# Mutations of a nanobody against a ribonuclease P protein

The target is the ribonuclease P protein component from Bacillota.

Target sequence: MKKIEIIKSSREYTEIINNSKSKKSKYFSIYYRKNNDSNRYGITVPKKTGTAVTRNKIKRRIKNIIDNNKKVVHNGYDYVIIIKKGILDLTYKEIENELLKLMSIGDKFETK

Starting nanobody, numbered sequentially along the chain: QVQLQESGGGLVQAGGSLRLSCAASGSIASIFSTGWYRQAPGKEREFVANITSGGSTKYADSVKGRFTISRDNAKNTVYLQMNSLKPEDTAVYYCAVTQFGGDSGDVYEEYWGQGTQVTVSS

In silico complex, binder last:
Amino acid sequence: MKKIEIIKSSREYTEIINNSKSKKSKYFSIYYRKNNDSNRYGITVPKKTGTAVTRNKIKRRIKNIIDNNKKVVHNGYDYVIIIKKGILDLTYKEIENELLKLMSIGDKFETK
Amino acid sequence: QVQLQESGGGLVQAGGSLRLSCAASGSIASIFSTGWYRQAPGKEREFVANITSGGSTKYADSVKGRFTISRDNAKNTVYLQMNSLKPEDTAVYYCAVTQFGGDSGDVYEEYWGQGTQVTVSS
Repeated sequence: MKKIEIIKSSREYTEIINNSKSKKSKYFSIYYRKNNDSNRYGITVPKKTGTAVTRNKIKRRIKNIIDNNKKVVHNGYDYVIIIKKGILDLTYKEIENELLKLMSIGDKFETK
Repeated sequence: QVQLQESGGGLVQAGGSLRLSCAASGSIASIFSTGWYRQAPGKEREFVANITSGGSTKYADSVKGRFTISRDNAKNTVYLQMNSLKPEDTAVYYCAVTQFGGDSGDVYEEYWGQGTQVTVSS
């Protein structure tokens, strides 16, 4: 994931959340806002998940899943991905399947 | 640190209405969402409704058209107006707030109320 694709401030996260539609599941809340440009991503992890090392491992897994699946992820959006507890109980492949259920082009976003 | 005070639960007949309140106090400037969840005996806690700091709302399918989430910024209070209540709505209702743990946004914290009982009799 390139630096230009990363949302870096809580102010920007909040702006996106407040101007977005969302999808929710047991493991994720995903806020998405159309930008008509290249995708940008913000990933936020619960502090209670563990140490900074553990949280960084989770973020790296999510970034890798997105990078490996860019052809099937909806284009032209800003994303804020809110990770929920229980993510540590999932394998990489399970995380991939759960995330792509919410972000892939096979599942249309709300247009309203 | 955030403290949540829930109120408005009780016993009501089917078809009735209740309004739940969640008052937040403490270090609340970074809250980006507030939600209501419920847990019936023997079941997992489930999502009910959410409102963002900017007023965007989301509802579980089971409550759409019957429940309305709203915010009074002057009182730092989020409400859940529950209309057309059914026995299936019987649960302990929990308020939860989320706020960023820092300026980068990549860490967040979650705070929960103690819960308020809602009982809908047939």

All structures and effects on binding described here are a model's predictions, and none has been measured.

## Serine 53 to aspartate and glutamate 109 to alanine

Computed binding for this variant is much weaker than for the starting design, which remains the reference. In CDR2, Asp53 keeps serine's hydrogen bond to target Asn18, but in CDR3, Ala109 no longer rests against target Lys47. Contacts with target Ser22, Lys24 and Tyr31 also lapse. Removing an acid beside a lysine could be costly, as could placing a charge at a neutral site.

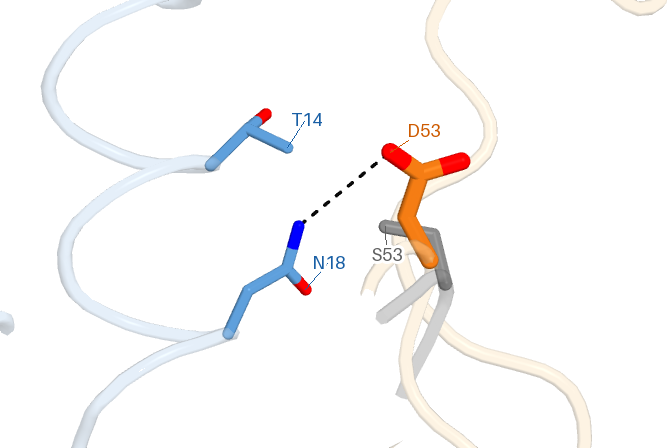
Serine 53 to aspartate near target Thr14 and Asn18, with the old side chain gray, the new one orange and target residues blue. The close-ups each come from a single predicted structure, whose polar contacts are dashed; the discussion ignores those that don't recur across predictions.

## Lysine 58 to serine and tyrosine 108 to histidine

This pair is predicted to improve on the reference. Like the tyrosine, His108 in CDR3 packs against target Thr44, Val45, Pro46 and Ile82 and hydrogen-bonds to the backbone of Val45, Lys47 and Ile83. The smaller, more polar ring also accompanies new hydrogen bonding to Thr44.

In CDR2, Ser58 gives up the lysine's bond to target Ser22, its packing on Lys24 and its salt bridge to Glu110. Shedding a positive charge near Lys24 may compensate, although neither mutation is tested alone. Both are carried forward in the new reference.

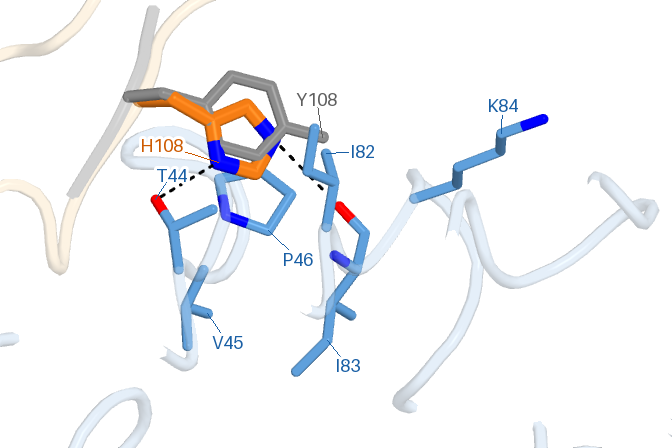
Tyrosine 108 to histidine among target Thr44, Val45, Pro46, Ile82 and Ile83.

## Phenylalanine 100 to tyrosine and aspartate 106 to glutamine

The calculations indicate that these CDR3 mutations disfavor complex formation. Tyr100 still packs on target Ser10 and Tyr13 and adds hydrogen bonding to Thr14. Gln106 keeps the backbone bond to target Val45 and reaches Lys8, but forfeits the salt bridge to Lys59. That charge pair may be worth more than the new contacts.

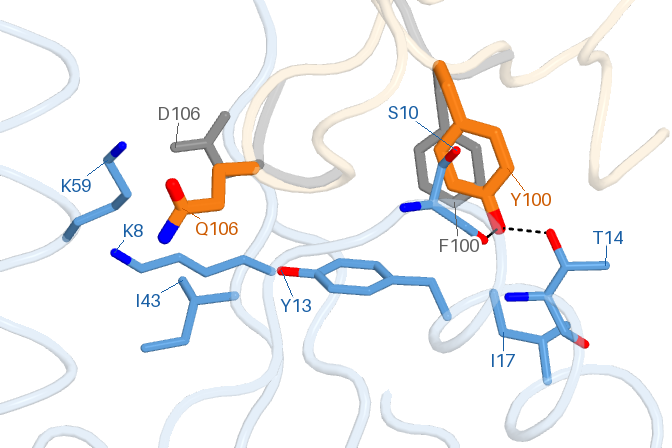
Phenylalanine 100 to tyrosine and aspartate 106 to glutamine, with target Lys8, Ser10, Tyr13, Thr14 and Lys59.

## Glycine 54 to glutamate and serine 56 to phenylalanine

With these CDR2 mutations, the nanobody is expected to be a looser partner. Both new side chains lie against target Asn18, and position 54 keeps its backbone bond to it. However, Phe56 cannot reproduce serine's hydrogen bond to the Asn18 backbone, and binder Thr52 leaves target Tyr31. Small residues may suit this polar turn better.

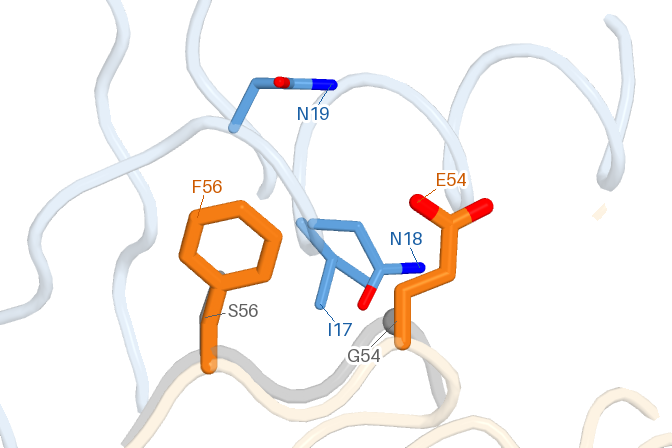
Glycine 54 to glutamate and serine 56 to phenylalanine beside target Ile17, Asn18 and Asn19.

## Threonine 52 to leucine and phenylalanine 100 to methionine

Carrying these mutations, the nanobody is modelled to bind less well than the reference. Leu52 in CDR2 preserves packing on target Ile17 and Tyr31 but lacks the hydroxyl that bonds to Asn18. Met100 still meets target Ser10 and Tyr13, though a flexible chain may fit them less snugly than a ring.

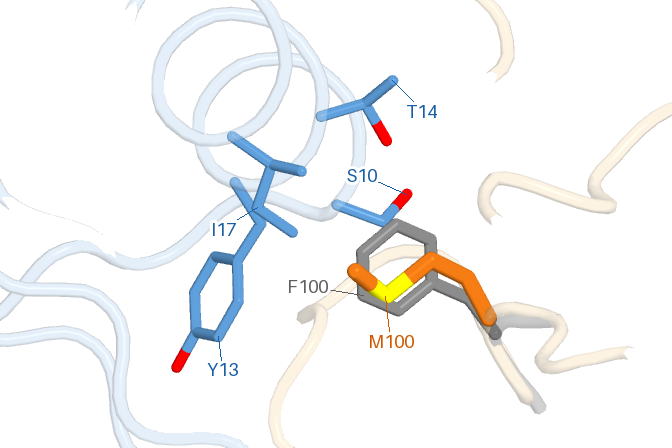
Phenylalanine 100 to methionine near target Ser10, Tyr13, Thr14 and Ile17.

## Phenylalanine 32 to tyrosine and threonine 52 to serine

This variant is predicted to associate far less readily than the reference. Ser52 keeps the hydrogen bond to target Asn18 but loses the packing on Ile17 and Tyr31. Together with the leucine variant, this suggests that threonine's methyl and hydroxyl both matter. Tyr32 in CDR1 stays against target Ile17 and Ile82, where its added hydroxyl may be poorly accommodated.

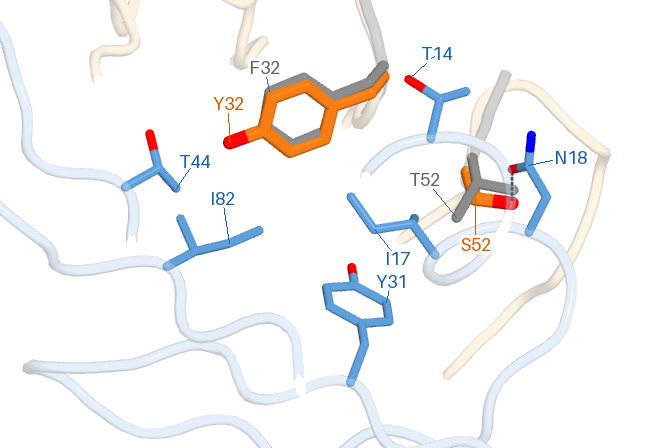
Phenylalanine 32 to tyrosine and threonine 52 to serine, with target Ile17, Asn18, Tyr31 and Ile82.

## Valine 107 to tyrosine and histidine 108 to leucine

Much weaker binding is computed for this CDR3 pair. Tyr107 retains contact with target Lys47 but not Arg55. Leu108 keeps the backbone pairing with target Val45 and Lys47, yet loses the hydrogen bonds to Thr44 and Ile83 and the packing on Val45 and Ile82. The site seems to prefer a ring that can hydrogen-bond. Framework contacts with target Lys24 and Lys26 also disappear.

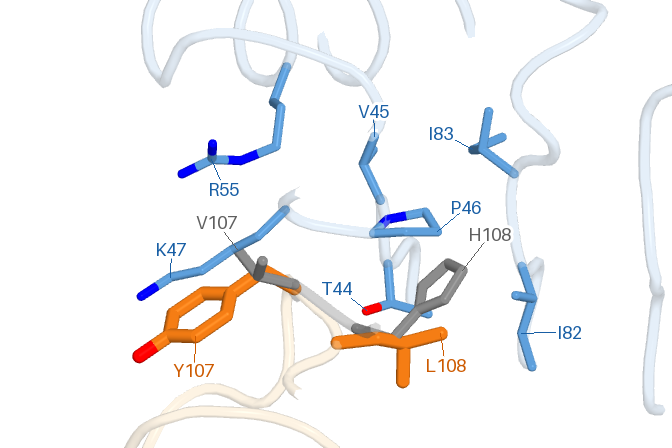
Valine 107 to tyrosine and histidine 108 to leucine, with target Thr44 to Lys47, Arg55, Ile82 and Ile83.

## Serine 53 to leucine and glycine 54 to aspartate

The model places this CDR2 variant below the reference. Leu53 gains packing on target Thr14, Ile17 and Asn18, while Asp54 only grazes the surface. Neither keeps its predecessor's hydrogen bond to Asn18, and binder Thr52 loses target Ile17. The added hydrophobic contact apparently does not repay these losses.

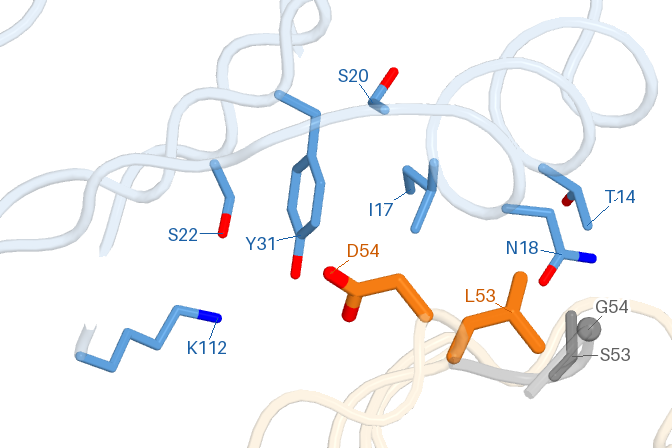
Serine 53 to leucine and glycine 54 to aspartate near target Thr14, Ile17, Asn18 and Ser20.

## Serine 56 to asparagine and aspartate 106 to proline

These mutations are calculated to work against complex formation. Asn56 trades the hydrogen bond to the target's Asn18 backbone for bonds to the backbone of Ile17 and Ser20. Pro106 remains bonded to target Val45 but cannot pair with Lys59. The neighboring binder residues Asp103 and Val107 also lose contacts, perhaps because proline constrains the loop.

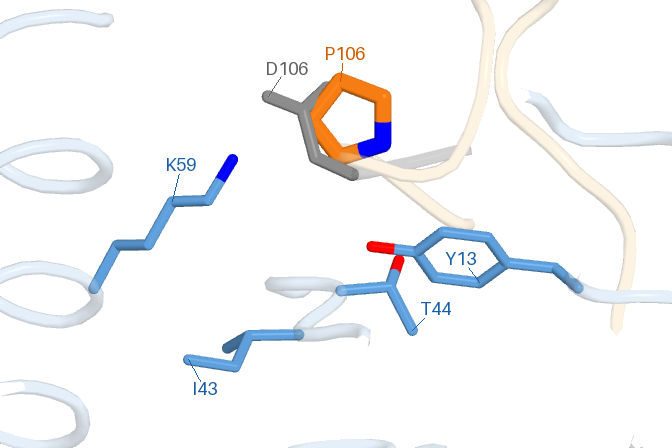
Aspartate 106 to proline near target Tyr13, Ile43, Thr44 and Lys59.

## Serine 104 to tryptophan and valine 107 to tyrosine

Introducing these aromatic residues into CDR3 is expected to loosen the complex. Despite its size, Trp104 merely skims target Lys8 to Ser10 and Tyr13, as serine does. Tyr107 again keeps target Lys47 and loses Arg55, which suggests that the compact valine fits better between them.

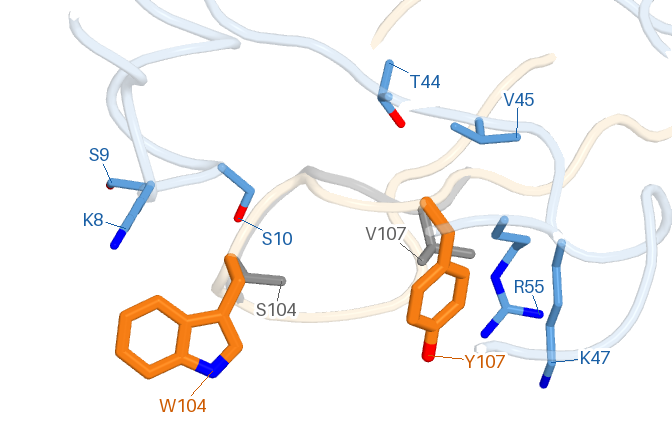
Serine 104 to tryptophan and valine 107 to tyrosine, with target Lys8 to Ser10, Lys47 and Arg55.

## Serine 33 to aspartate and serine 104 to valine

With this pair, the nanobody is predicted to bind worse than the reference. Asp33 in CDR1 turns a marginal contact into a salt bridge with target Lys24 and a hydrogen bond to Tyr31, while Val104 remains peripheral. These contacts do not explain the decline.

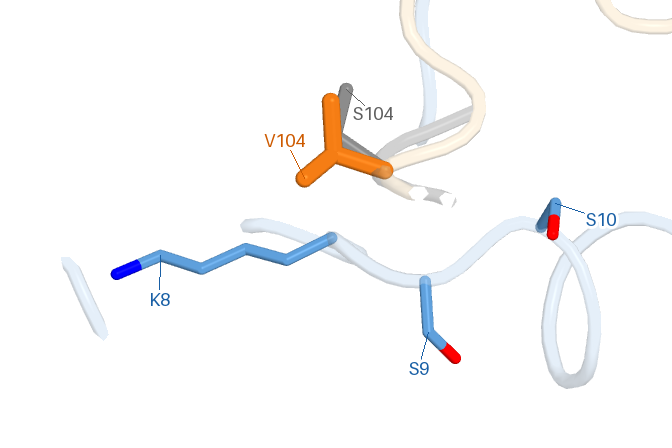
Serine 104 to valine beside target Lys8, Ser9 and Ser10.

## Histidine 108 to serine and glutamate 109 to tyrosine

The modelled complex forms less readily with these CDR3 mutations. Ser108 keeps a hydrogen bond to target Thr44 and the backbone pairing, but loses all of the ring's packing and its bond to Ile83. Hydrogen bonding alone therefore seems insufficient here. Tyr109 lies on target Lys47 as glutamate does, without the complementary charge.

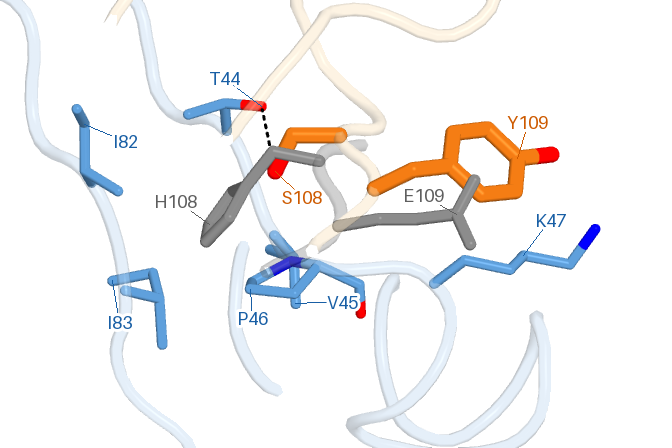
Histidine 108 to serine and glutamate 109 to tyrosine, with target Thr44 to Lys47, Ile82 and Ile83.

## Glycine 54 to aspartate and aspartate 106 to asparagine

Computed binding falls sharply for this variant, even though Asp54 adds contacts with target Asn18. Asn106 has nearly the shape of aspartate and keeps the backbone bond to target Val45, but no longer engages Lys59. This points to charge at position 106, although replacing glycine may also strain the CDR2 turn.

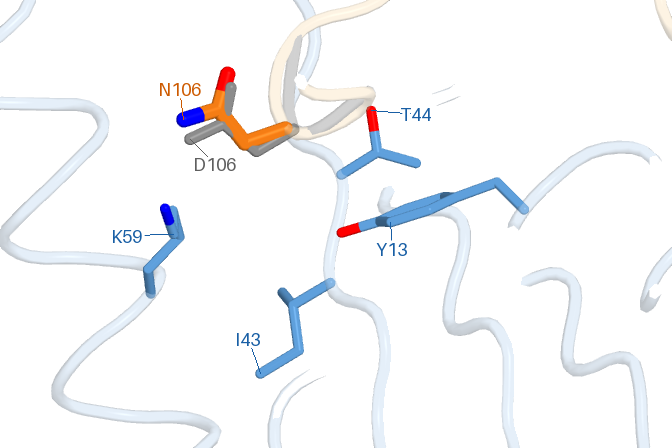
Aspartate 106 to asparagine near target Tyr13, Ile43, Thr44 and Lys59.

## Serine 53 to aspartate and glycine 105 to alanine

Relative to the reference, this variant is predicted to be far worse. Asp53 this time loses the hydrogen bond to target Asn18. Ala105 in CDR3 keeps its backbone bond to target Thr44 and adds a methyl against Ser10 and Tyr13, possibly crowding them. Both variants containing Asp53 show large declines, which casts suspicion on it without isolating it.

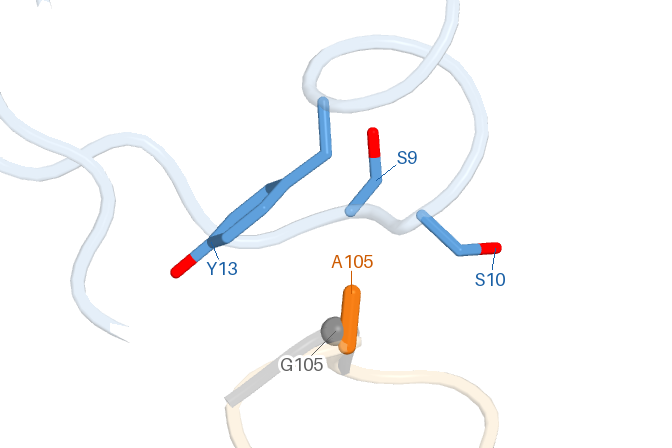
Glycine 105 to alanine beside target Ser9, Ser10 and Tyr13.

## Serine 56 to tyrosine and phenylalanine 100 to serine

The calculations indicate that this pair strongly disfavors the complex, and the nanobody shifts on the target. Ser100 makes no lasting contact where phenylalanine covered target Ser10 and Tyr13. Tyr56 exchanges the bond to target Asn18 for packing on Asn19, Ser20 and Lys112, and binder Thr52 loses Ile17 and Asn18. Either the missing ring or the added one could displace the loops.

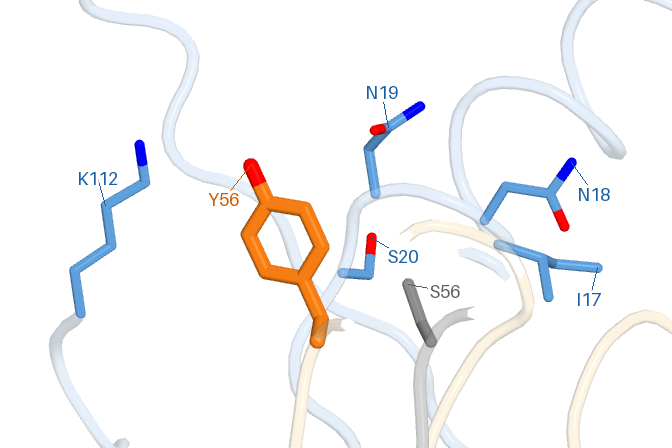
Serine 56 to tyrosine near target Asn18, Asn19, Ser20 and Lys112.

## Serine 58 to proline and serine 104 to glutamate

These mutations are expected to make the nanobody a looser partner. Pro58 stays at the margin of target Ser22 and Lys24, and Glu104 forms no salt bridge with the nearby target Lys8. The contacts are essentially unchanged and leave the result unexplained.

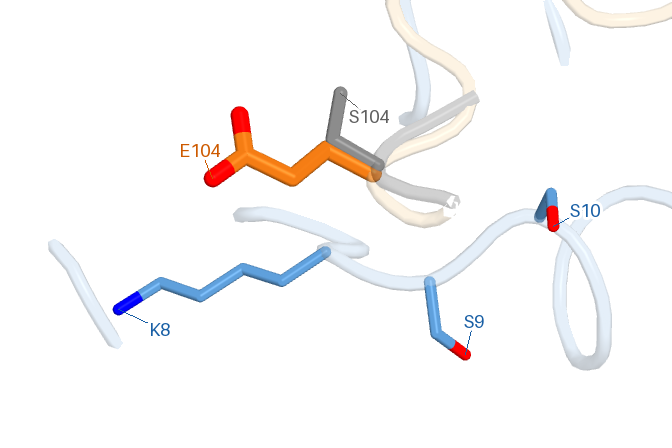
Serine 104 to glutamate beside target Lys8, Ser9 and Ser10.

## Asparagine 50 to glutamate and aspartate 106 to glutamate

Carrying these mutations, the nanobody is predicted to bind better than the reference. Glu50 in CDR2 keeps asparagine's packing on target Lys24 and its hydrogen bond to Tyr31, and adds a salt bridge to Lys24 and packing on Tyr31. Glu106 preserves the bond to target Val45 and the salt bridge to Lys59, while binder Gly102 and Gly105 gain backbone bonds to target Ser10 and Lys8.

Acids at both positions plausibly complement this lysine-rich surface, though their contributions cannot be separated. Both are carried forward in the new reference.

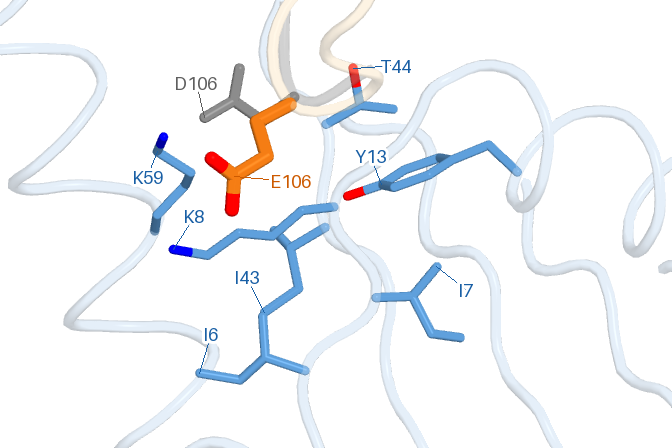
Aspartate 106 to glutamate near target Lys8, Tyr13, Thr44 and Lys59.

## Glycine 102 to leucine and glycine 105 to arginine

In the model, this CDR3 variant associates less readily than the reference. Leu102 loses the backbone bond to target Ser10. Arg105 packs on target Ser10 and Tyr13 but loses the backbone bond to Lys8. Binder Phe100 and Asp103 also release Ser10, suggesting that the glycines let the loop lie close to the target.

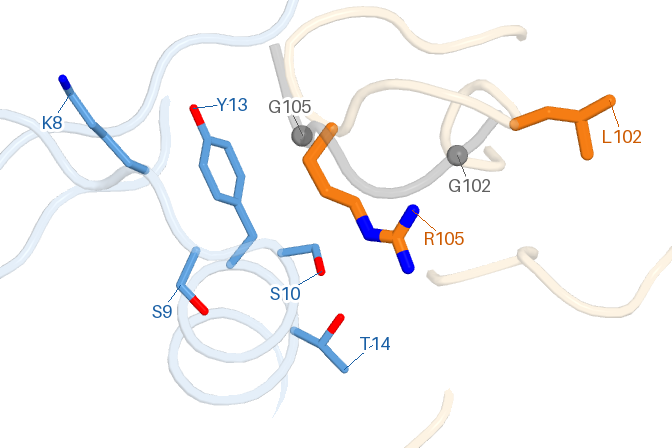
Glycine 102 to leucine and glycine 105 to arginine near target Lys8, Ser10 and Tyr13.

## Glutamate 106 to proline and valine 107 to isoleucine

Weaker binding is computed for this CDR3 pair. Pro106 gains a backbone bond to target Thr44 but gives up the salt bridge to Lys59. Ile107, although only slightly larger than valine, loses target Arg55. Binder Gly102 and Asp103 also let go of target Ser10, so the disturbance appears to spread along the loop.

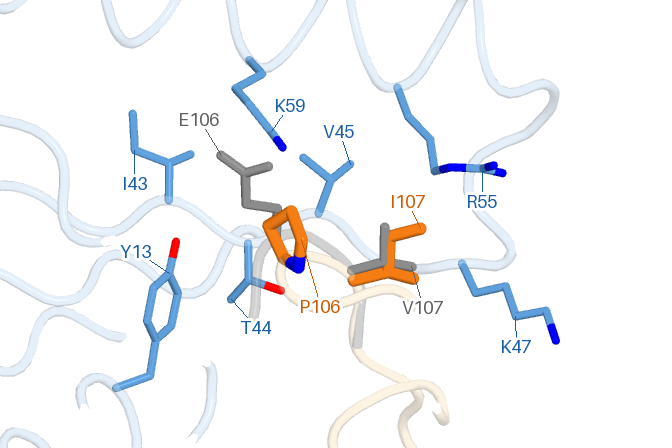
Glutamate 106 to proline and valine 107 to isoleucine, with target Thr44, Lys47, Arg55 and Lys59.

## The resulting design and the target's preferences

The best design combines asparagine 50 to glutamate, lysine 58 to serine, aspartate 106 to glutamate and tyrosine 108 to histidine. It is predicted to bind better than the starting nanobody, with a confidently modelled interface.

Final sequence: QVQLQESGGGLVQAGGSLRLSCAASGSIASIFSTGWYRQAPGKEREFVAEITSGGSTSYADSVKGRFTISRDNAKNTVYLQMNSLKPEDTAVYYCAVTQFGGDSGEVHEEYWGQGTQVTVSS

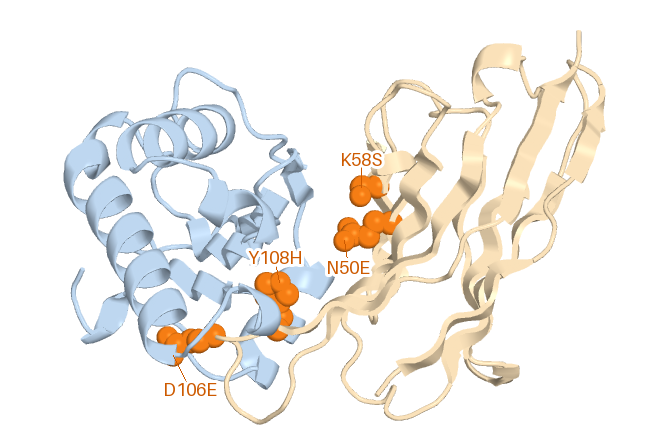
The whole final complex, with the target pale blue, the binder pale orange and side chains that differ from the start as orange spheres.

Because the mutations come in pairs, preferences at single positions remain inferences. The predictions favor a CDR3 whose backbone pairs with target Thr44 to Lys47, with a compact valine at 107, a hydrogen-bonding ring at 108, phenylalanine at 100 and glycines at 102 and 105. They also favor acids facing the target's lysines: binder Glu50 at Lys24, Glu106 at Lys59, Glu109 at Lys47 and framework Glu44 at Lys26. Around target Ile17 and Asn18, they favor the binder's hydrophobic Phe32 and its small Thr52, Ser53, Gly54 and Ser56.

The predictions disfavor neutralizing position 106, enlarging the CDR2 turn or making it acidic, and removing the rings at 100 and 108. No variant replacing the peripheral Ser104 improves on its reference, and added contacts alone, even a salt bridge, do not ensure tighter predicted binding.